# Mutating a minibinder against ribonuclease VapC

The target, bacterial ribonuclease VapC: MYLVDTNVISEARKGRKANPGVNRFFKDTAAAGTPLFISVITVGEIRRGIELMRHRGDLPQMRRLETWLEKLLADFGEQVLEFGREEAQIWGRLCVPHPENAIDKQIAAIALTRDLTLVTRNTSHFSRLGPVIVNPFDPA

The starting minibinder, 93 residues long: MSRRERKYRRAARKNPHRVANSMLEIVKLRYRGDKEFVKRFEEIAKRVKEGDEEAADQLIATMLSIHASLPKPQAMFFDMLLMGDAAFDEDDE

Predicted structure:
């Protein structure tokens, strides 16, 4: 079962122009029916991007992203994973002695509590944190 | 016709090689235990690339069947794989 990071989801929106490894990943999961999850951290990162477009006055792009976020939330439903009390305990442990990349460590905490494989471009941000990592952007 | 069927028809018309090849890869993996179906689908994919309308209908029927069999998150990415942001267009045909 996979926890899909924001960078992978954003790449998938490119369709045929998306990175071939990312396209392969989604072909494999469609074939196997492998469960896919996203975290509330991804929801927050997408909302941040929407608000950046609003701030810069790019209202057409803001509206496109808003529509996309609405569909993402509707289709994932309960497969949008929360950051709760159990994740918070793990997160605190992950931040010592190395406090950097704290938000990425929250994503790692969610993956650990749910025993999920984390799918991301940023393998160095998650190395040695415990989750199994897959980087679909690298050639298989 | 359903909104999804119209989107699939548009995608297959616009990018027949991409859509047929992506679908063939998915079919080979998903139905690997059914060699006869895989063999038939290889021919369907070939004929779609050649502009065969009946083969396009068969391709689209398979796309609809797979979409219906997937959980909604996987179905969303299945559509994004085949047509990108066009997967989120409401309609207009």
């Amino acid at each position: 079962m996979y926890l899909v990071d924001t960078n992978v989801i954003s790449e998938a929106r490119k369709g045929r122009k998306a990175n071939p490894g990312v396209n392969r990943f989604f072909k494999d999961t469609a074939a196997a029916g492998t469960p896919l999850f996203i975290s509330v951290i991804t929801v927050g990162e997408i909302r941040r991007g929407i608000e950046l477009m609003r701030h810069r006055g790019d209202l057409p792009q803001m509206r496109r992203l808003e529509t996309w976020l609405e569909k993402l939330l509707a289709d994932f439903g309960e497969q949008v994973l929360e950051f709760g009390r159990e994740e918070a305990q793990i997160w605190g442990r992950l931040c010592v002695p190395h406090p950097e990349n704290a938000i990425d460590k929250q994503i790692a905490a969610i993956a650990l509590t749910r025993d999920l494989t984390l799918v991301t471009r940023n393998t160095s941000h998650f190395s040695r944190l415990g989750p199994v990592i897959v980087n679909p952007f690298d050639p298989a | 016709m359903s909104r999804r069927e119209r989107k699939y028809r548009r995608a297959a018309r616009k990018n027949p090689h991409r859509v047929a090849n992506s679908m063939l890869e998915i079919v080979k993996l998903r139905y690997r235990g059914d060699k006869e179906f895989v063999k038939r689908f290889e021919e369907i994919a070939k004929r779609v690339k050649e502009g065969d309308e009946e083969a396009a209908d068969q391709l689209i029927a398979t796309m609809l069947s797979i979409h219906a069999s997937l959980p909604k998150p996987q179905a969303m990415f299945f559509d994004m794989l085949l047509m990108g942001d066009a997967a989120f267009d409401e309609d207009d045909e």

None of these binders was made or assayed, so all structures and outcomes are computed.

## The site

On the target, Ile9, Ala12, Phe26, Leu36, Leu72 and Phe76 formed a hydrophobic patch, which the binder covered with helix 5. The binder's helix 2 lay along target Lys27, Asp28, Ala30 and Ala31 and also reached Arg16. Its C-terminal loop met target Arg13, Trp68 and Lys71. Each design below was built on the best design so far and compared with it.

## Methionine in place of Phe77

Binder Phe77, in helix 5, sat against target Ile9, Ala12, Phe26, Leu36 and Phe76. With methionine there, computed binding went up, and the mutation was kept. Met77 touched only target Ile9 and Phe26, so the contacts alone did not explain the gain. A flexible chain may have fitted the patch more easily than a rigid ring.

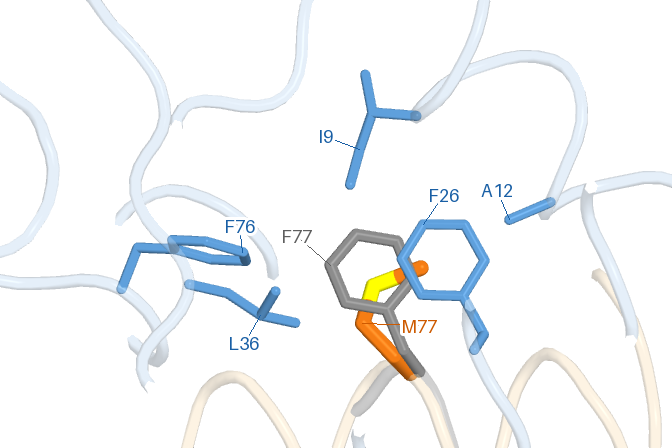
Methionine (orange) in place of binder Phe77 (gray), with target Ile9, Ala12, Phe26, Leu36 and Phe76 in blue. In every panel, a dashed line is a polar contact in that particular model; the discussion ignores those that don't recur across predictions.

## Lysine in place of Leu70

Leu70, in the binder loop before helix 5, rested on target Ala30. Lysine made predicted binding far weaker and was dropped. The binder could no longer be placed reliably, perhaps because a charge was costly beside alanine's nonpolar methyl group.

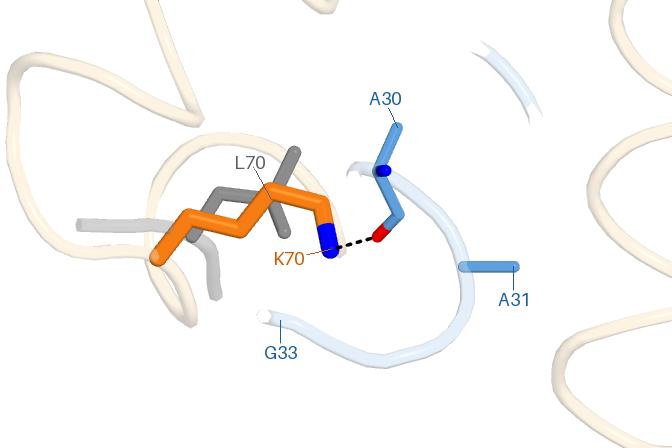
Lysine in place of binder Leu70, with target Ala30, Ala31 and Gly33.

## Tyrosine in place of Gln74

From helix 5, binder Gln74 hydrogen-bonded to the backbone of target Thr34 and touched Leu36. The tyrosine design underperformed in silico and was set aside. Tyr74 kept both interactions and added others, including a hydrogen bond to target Thr29, but binder Glu25 and Arg30 lost contacts. The bulky ring may have nudged helix 2 away.

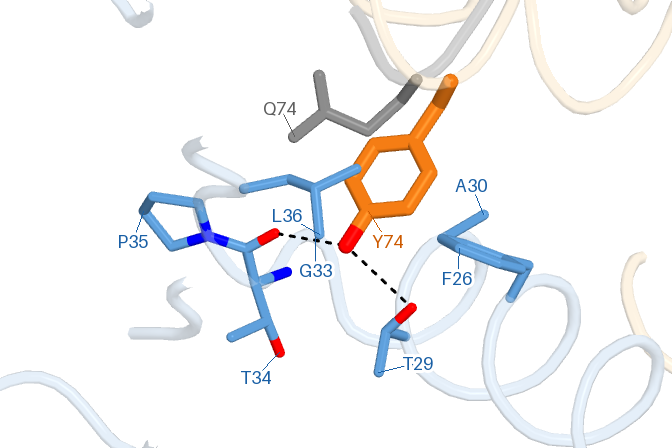
Tyrosine in place of binder Gln74, with target Thr29, Ala30, Thr34 and Leu36.

## Glutamine in place of Glu25, arginine in place of Pro73

Binder Glu25, in helix 2, formed a salt bridge with target Lys27, while Pro73, in helix 5, lay against target Asp75 and Phe76. Computed binding went down sharply, and neither mutation was kept. No dependable complex emerged. Losing the charge pair or the compact proline could each have been responsible.

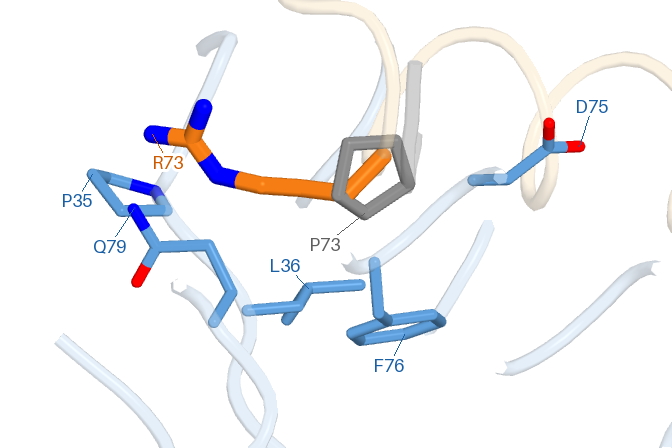
Arginine in place of binder Pro73, with target Asp75, Phe76 and Gln79.

## Methionine in place of Arg30

Arg30, in the binder's helix 2, hydrogen-bonded to the backbone of target Ala30 and touched Ala31. Predicted binding was essentially unchanged, so arginine stayed. Met30 gave up the hydrogen bond but still met target Ala31. That bond was probably worth little, or was offset by new packing from binder Leu29 and Leu81.

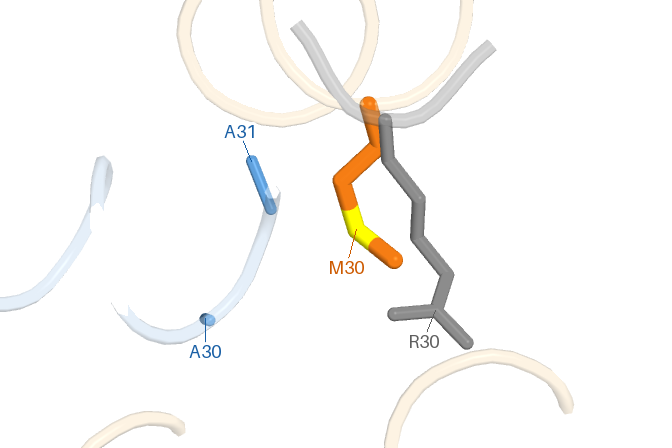
Methionine in place of binder Arg30, with target Ala30 and Ala31.

## Histidine in place of Leu81

Binder Leu81, in helix 5, leaned on target Asn23 and Lys27. Histidine was predicted to diminish binding and was discarded. It kept both neighbours and even hydrogen-bonded to Asn23. A polar ring must shed water to enter an interface, and the new bond may not have repaid that cost.

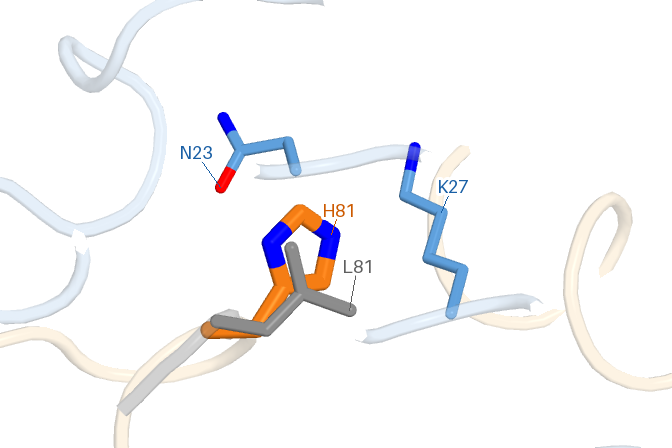
Histidine in place of binder Leu81, with target Asn23 and Lys27.

## Alanine in place of Ser22

Ser22, in the binder's helix 2, only grazed target Lys27. Computed binding held level with alanine, and serine remained. Ala22 made no lasting contact with the target, suggesting that the serine hydroxyl had contributed little.

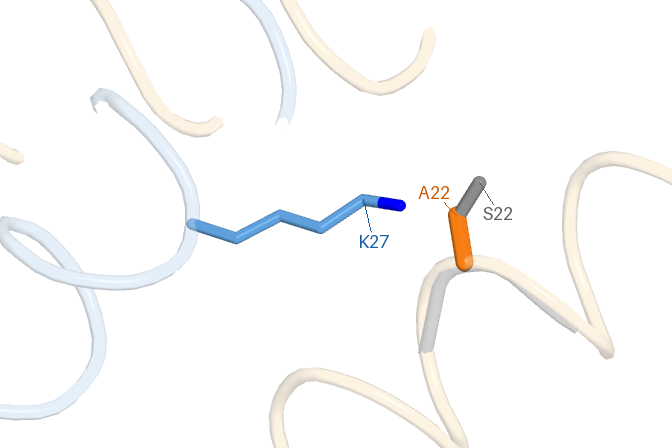
Alanine in place of binder Ser22, with target Lys27.

## Glutamine in place of Ile26, tyrosine in place of Asp85

Binder Ile26, in helix 2, touched target Lys27. Asp85, in the binder's C-terminal loop, held target Arg13 through a salt bridge and a hydrogen bond between backbones. This design underperformed badly in silico and was abandoned. Its position on the target was uncertain. Removing a nonpolar contact and a charge pair were both plausible causes, which this design could not separate.

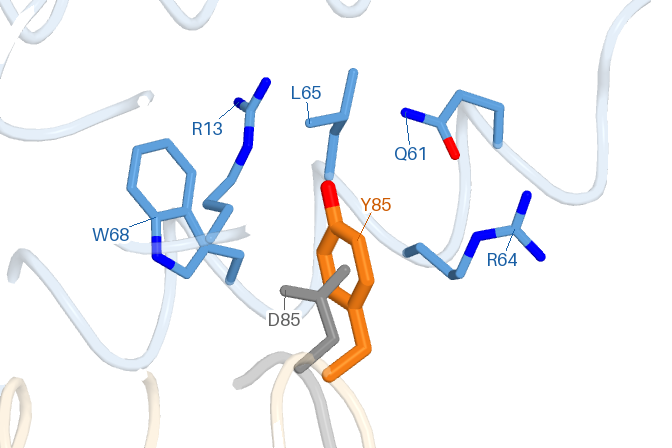
Tyrosine in place of binder Asp85, with target Arg13, Arg64 and Trp68.

## Valine in place of Gln74

Binder Gln74 still bonded to the backbone of target Thr34 and lay against Leu36. Valine was predicted to boost binding greatly and was carried forward. Val74 retained only the contact with target Leu36. Taken with the tyrosine result, this suggested that a compact nonpolar group suited the spot better than a larger one offering hydrogen bonds.

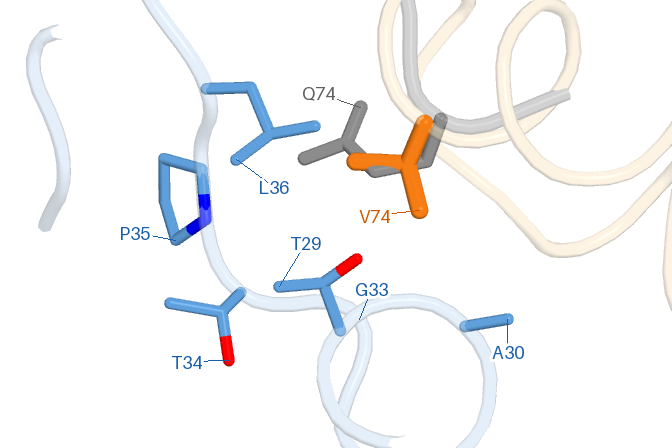
Valine in place of binder Gln74, with target Ala30, Thr34 and Leu36.

## Threonine in place of Arg18

In helix 2, binder Arg18 lay against target Arg16. Predicted binding was stronger with threonine, which joined the best design so far. Thr18 touched the same arginine, so the benefit may have come from removing repulsion between positive charges.

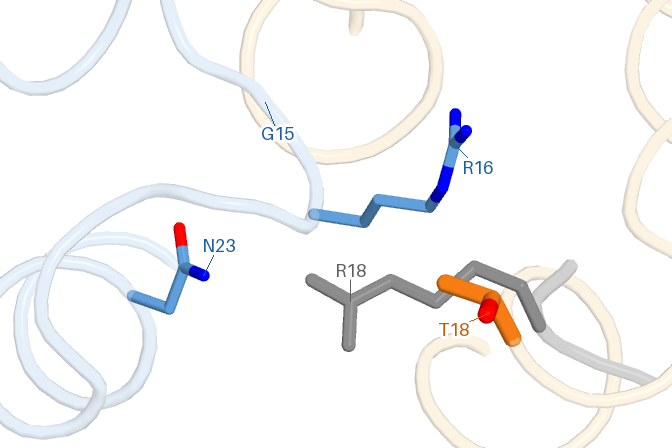
Threonine in place of binder Arg18, with target Gly15, Arg16 and Asn23.

## Aspartate in place of Glu25, lysine in place of Arg30

Both mutations preserved charge in helix 2, where binder Glu25 paired with target Lys27 and binder Arg30 met target Ala30 and Ala31. Computed binding went up, and both were retained. Asp25 kept the salt bridge, Lys30 touched only Ala31, and binder Leu29 picked up a contact with target Asp28. The shorter acid may have let the helix settle closer, although this design did not isolate it.

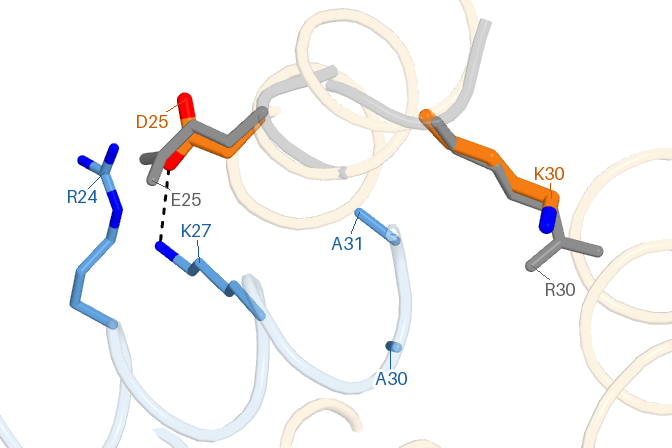
Aspartate and lysine in place of binder Glu25 and Arg30, with target Lys27, Ala30 and Ala31.

## Tryptophan in place of Thr18, threonine in place of Ser22, phenylalanine in place of Met76

Binder Thr18 touched target Arg16, and binder Ser22 brushed target Lys27. Met76, in the binder's helix 5, lay across target Lys71, Leu72, Asp75 and Phe76. The combination outperformed the best design so far in silico and replaced it.

Trp18 now also reached target Asn23, Thr22 settled against target Lys27, and the binder's new Phe76 added target Trp68. Binder Met77 also met the target's own Phe76. The larger side chains probably filled spare room, but the gain could not be assigned to any one of them.

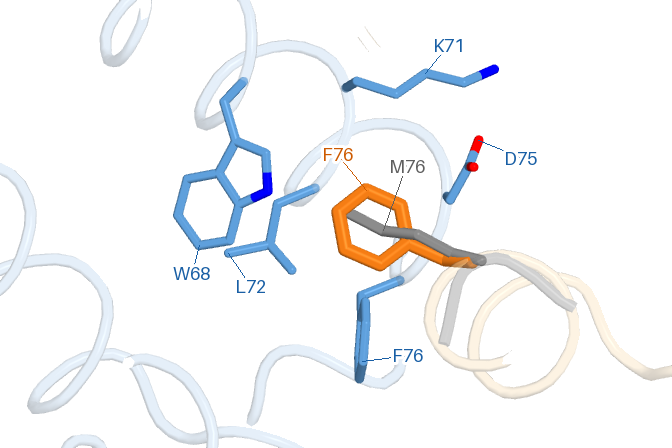
Phenylalanine in place of binder Met76, with target Trp68, Lys71, Leu72, Asp75 and Phe76.

## Tyrosine in place of Ile26, arginine in place of Leu29, isoleucine in place of Val74

In helix 2, binder Ile26 touched target Lys27 and Ala31, and binder Leu29 touched target Asp28 and Ala31. Binder Val74 rested on target Leu36. Predicted binding was weaker, and all three mutations were dropped.

Arg29 formed a salt bridge with target Asp28, and Ile74 extended to target Ala30 and Gly33. Tyr26 traded target Lys27 for Ala30, while binder Leu70 lost its contact with that alanine. Crowding there may have outweighed the new charge pair.

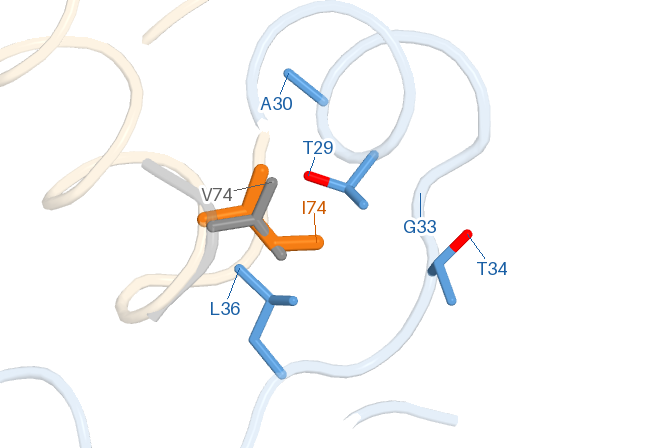
Isoleucine in place of binder Val74, with target Ala30, Gly33 and Leu36.

## Isoleucine in place of Leu70

Binder Leu70 lay against target Ala30 in the best design so far. Its isomer performed about equally in silico, so leucine stayed. Ile70 merely skimmed target Ala30 and Gly33, while binder Pro71 came into contact with that glycine. Considering lysine's earlier effect, nonpolar character seemed to matter more here than exact shape.

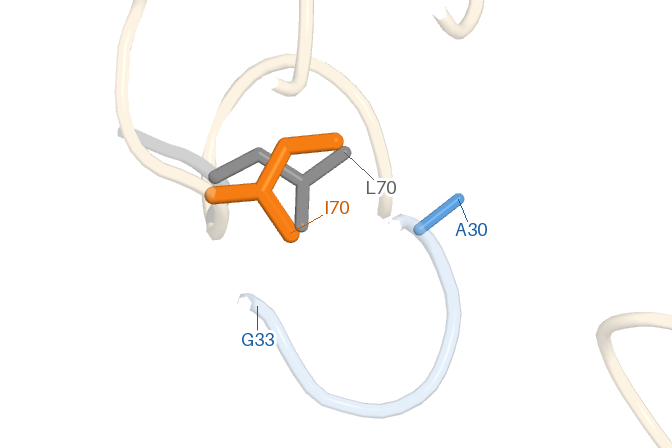
Isoleucine in place of binder Leu70, with target Ala30 and Gly33.

## Tyrosine in place of Leu81, leucine in place of Gly84, arginine in place of Phe88

Binder Leu81 touched target Asn23 and Lys27. In the binder's C-terminal loop, Gly84 lightly brushed target Arg13, Lys14 and Gly15, and Phe88 lay on target Trp68 and Lys71. Together the mutations were predicted to diminish binding severely, and none was kept.

Tyr81 met target Phe26 and Lys27, Leu84 grazed target Gly15 and Arg16, and Arg88 found no stable partner. Binder Asp85 lost its backbone hydrogen bond and packing with target Arg13, and binder Met77 parted from target Phe76. Added bulk, or the loss of glycine's flexibility, may have displaced the loop.

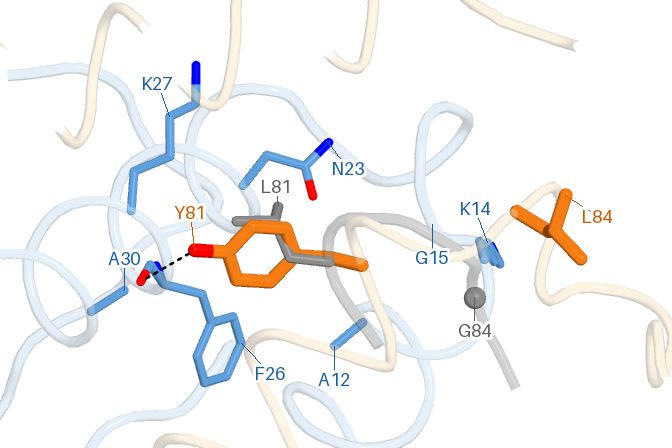
Tyrosine and leucine in place of binder Leu81 and Gly84, with target Gly15, Asn23, Phe26 and Lys27.

## Arginine in place of Lys30

Binder Lys30 touched target Ala31, and this mutation restored the starting residue. Computed binding hardly moved, so lysine remained. Arg30 regained its hydrogen bond to the backbone of target Ala30, again with no evident benefit. This pointed to Asp25 as the likelier source of the earlier paired gain.

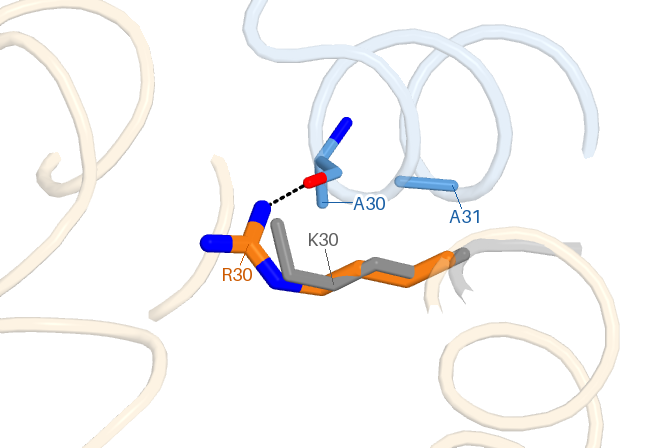
Arginine in place of binder Lys30, with target Ala30 and Ala31.

## Glutamate in place of Phe88

The ring of binder Phe88 rested on target Trp68 and Lys71. Predicted binding was about the same with glutamate, which was not adopted. Glu88 touched only Lys71. Either the ring contributed little, or an acid near that lysine made up for its loss.

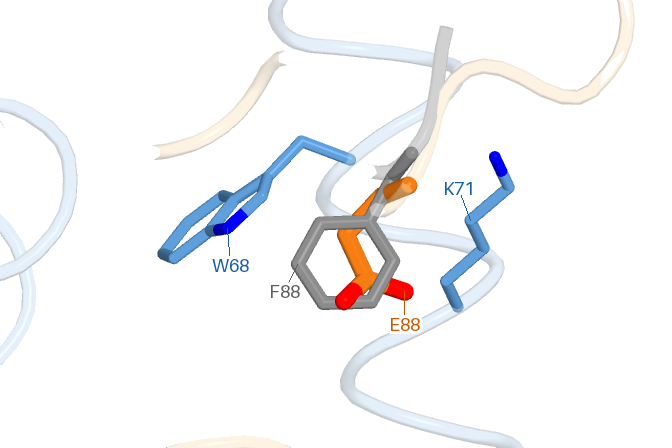
Glutamate in place of binder Phe88, with target Trp68 and Lys71.

## The resulting design

The best design overall was the one that introduced Trp18, Thr22 and Phe76 into the binder: MSRRERKYRRAARKNPHWVANTMLDIVKLKYRGDKEFVKRFEEIAKRVKEGDEEAADQLIATMLSIHASLPKPVAFMFDMLLMGDAAFDEDDE

It also carried Asp25, Lys30, Val74 and Met77. Its predicted binding was far stronger than that of the starting design, and its interface was modelled with confidence.

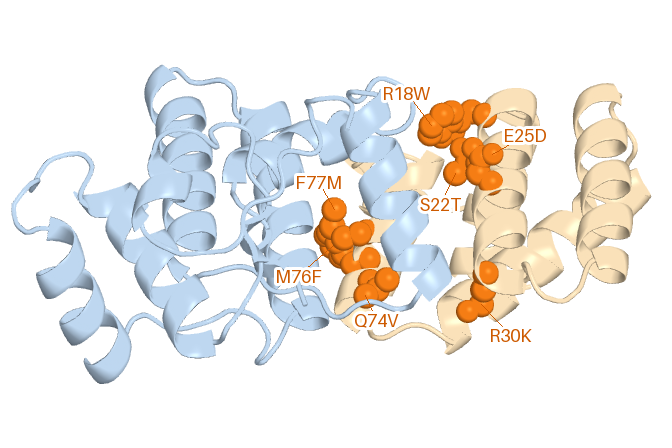
The final complex, with the target in pale blue, the binder in pale orange and side chains that differ from the start as orange spheres.

## What this target wants from a binder

The predictions favored a nonpolar face on binder helix 5, with each side chain sized to its spot. The clearest cases were compact Val74 against target Leu36 and flexible Met77 against target Ile9 and Phe26. Binder Pro73, Phe76, Met80 and Leu81 completed that face, with leucine or isoleucine at position 70 beside it.

Around this core, the favored designs matched the target's positive charges. They had an acid at binder position 25, probably best as aspartate, for target Lys27, another at 85 for target Arg13, and an uncharged residue at 18 beside target Arg16. Binder positions 22, 30 and 88 tolerated the single mutations tried.

The predictions disfavored lysine at binder position 70, tyrosine at 74 and histidine at 81. They also went against combinations that added bulk near target Ala30, replaced binder Pro73 along with the acid at 25, or disturbed the loop's hold on target Arg13. An extra hydrogen bond or salt bridge was no guarantee of stronger predicted binding.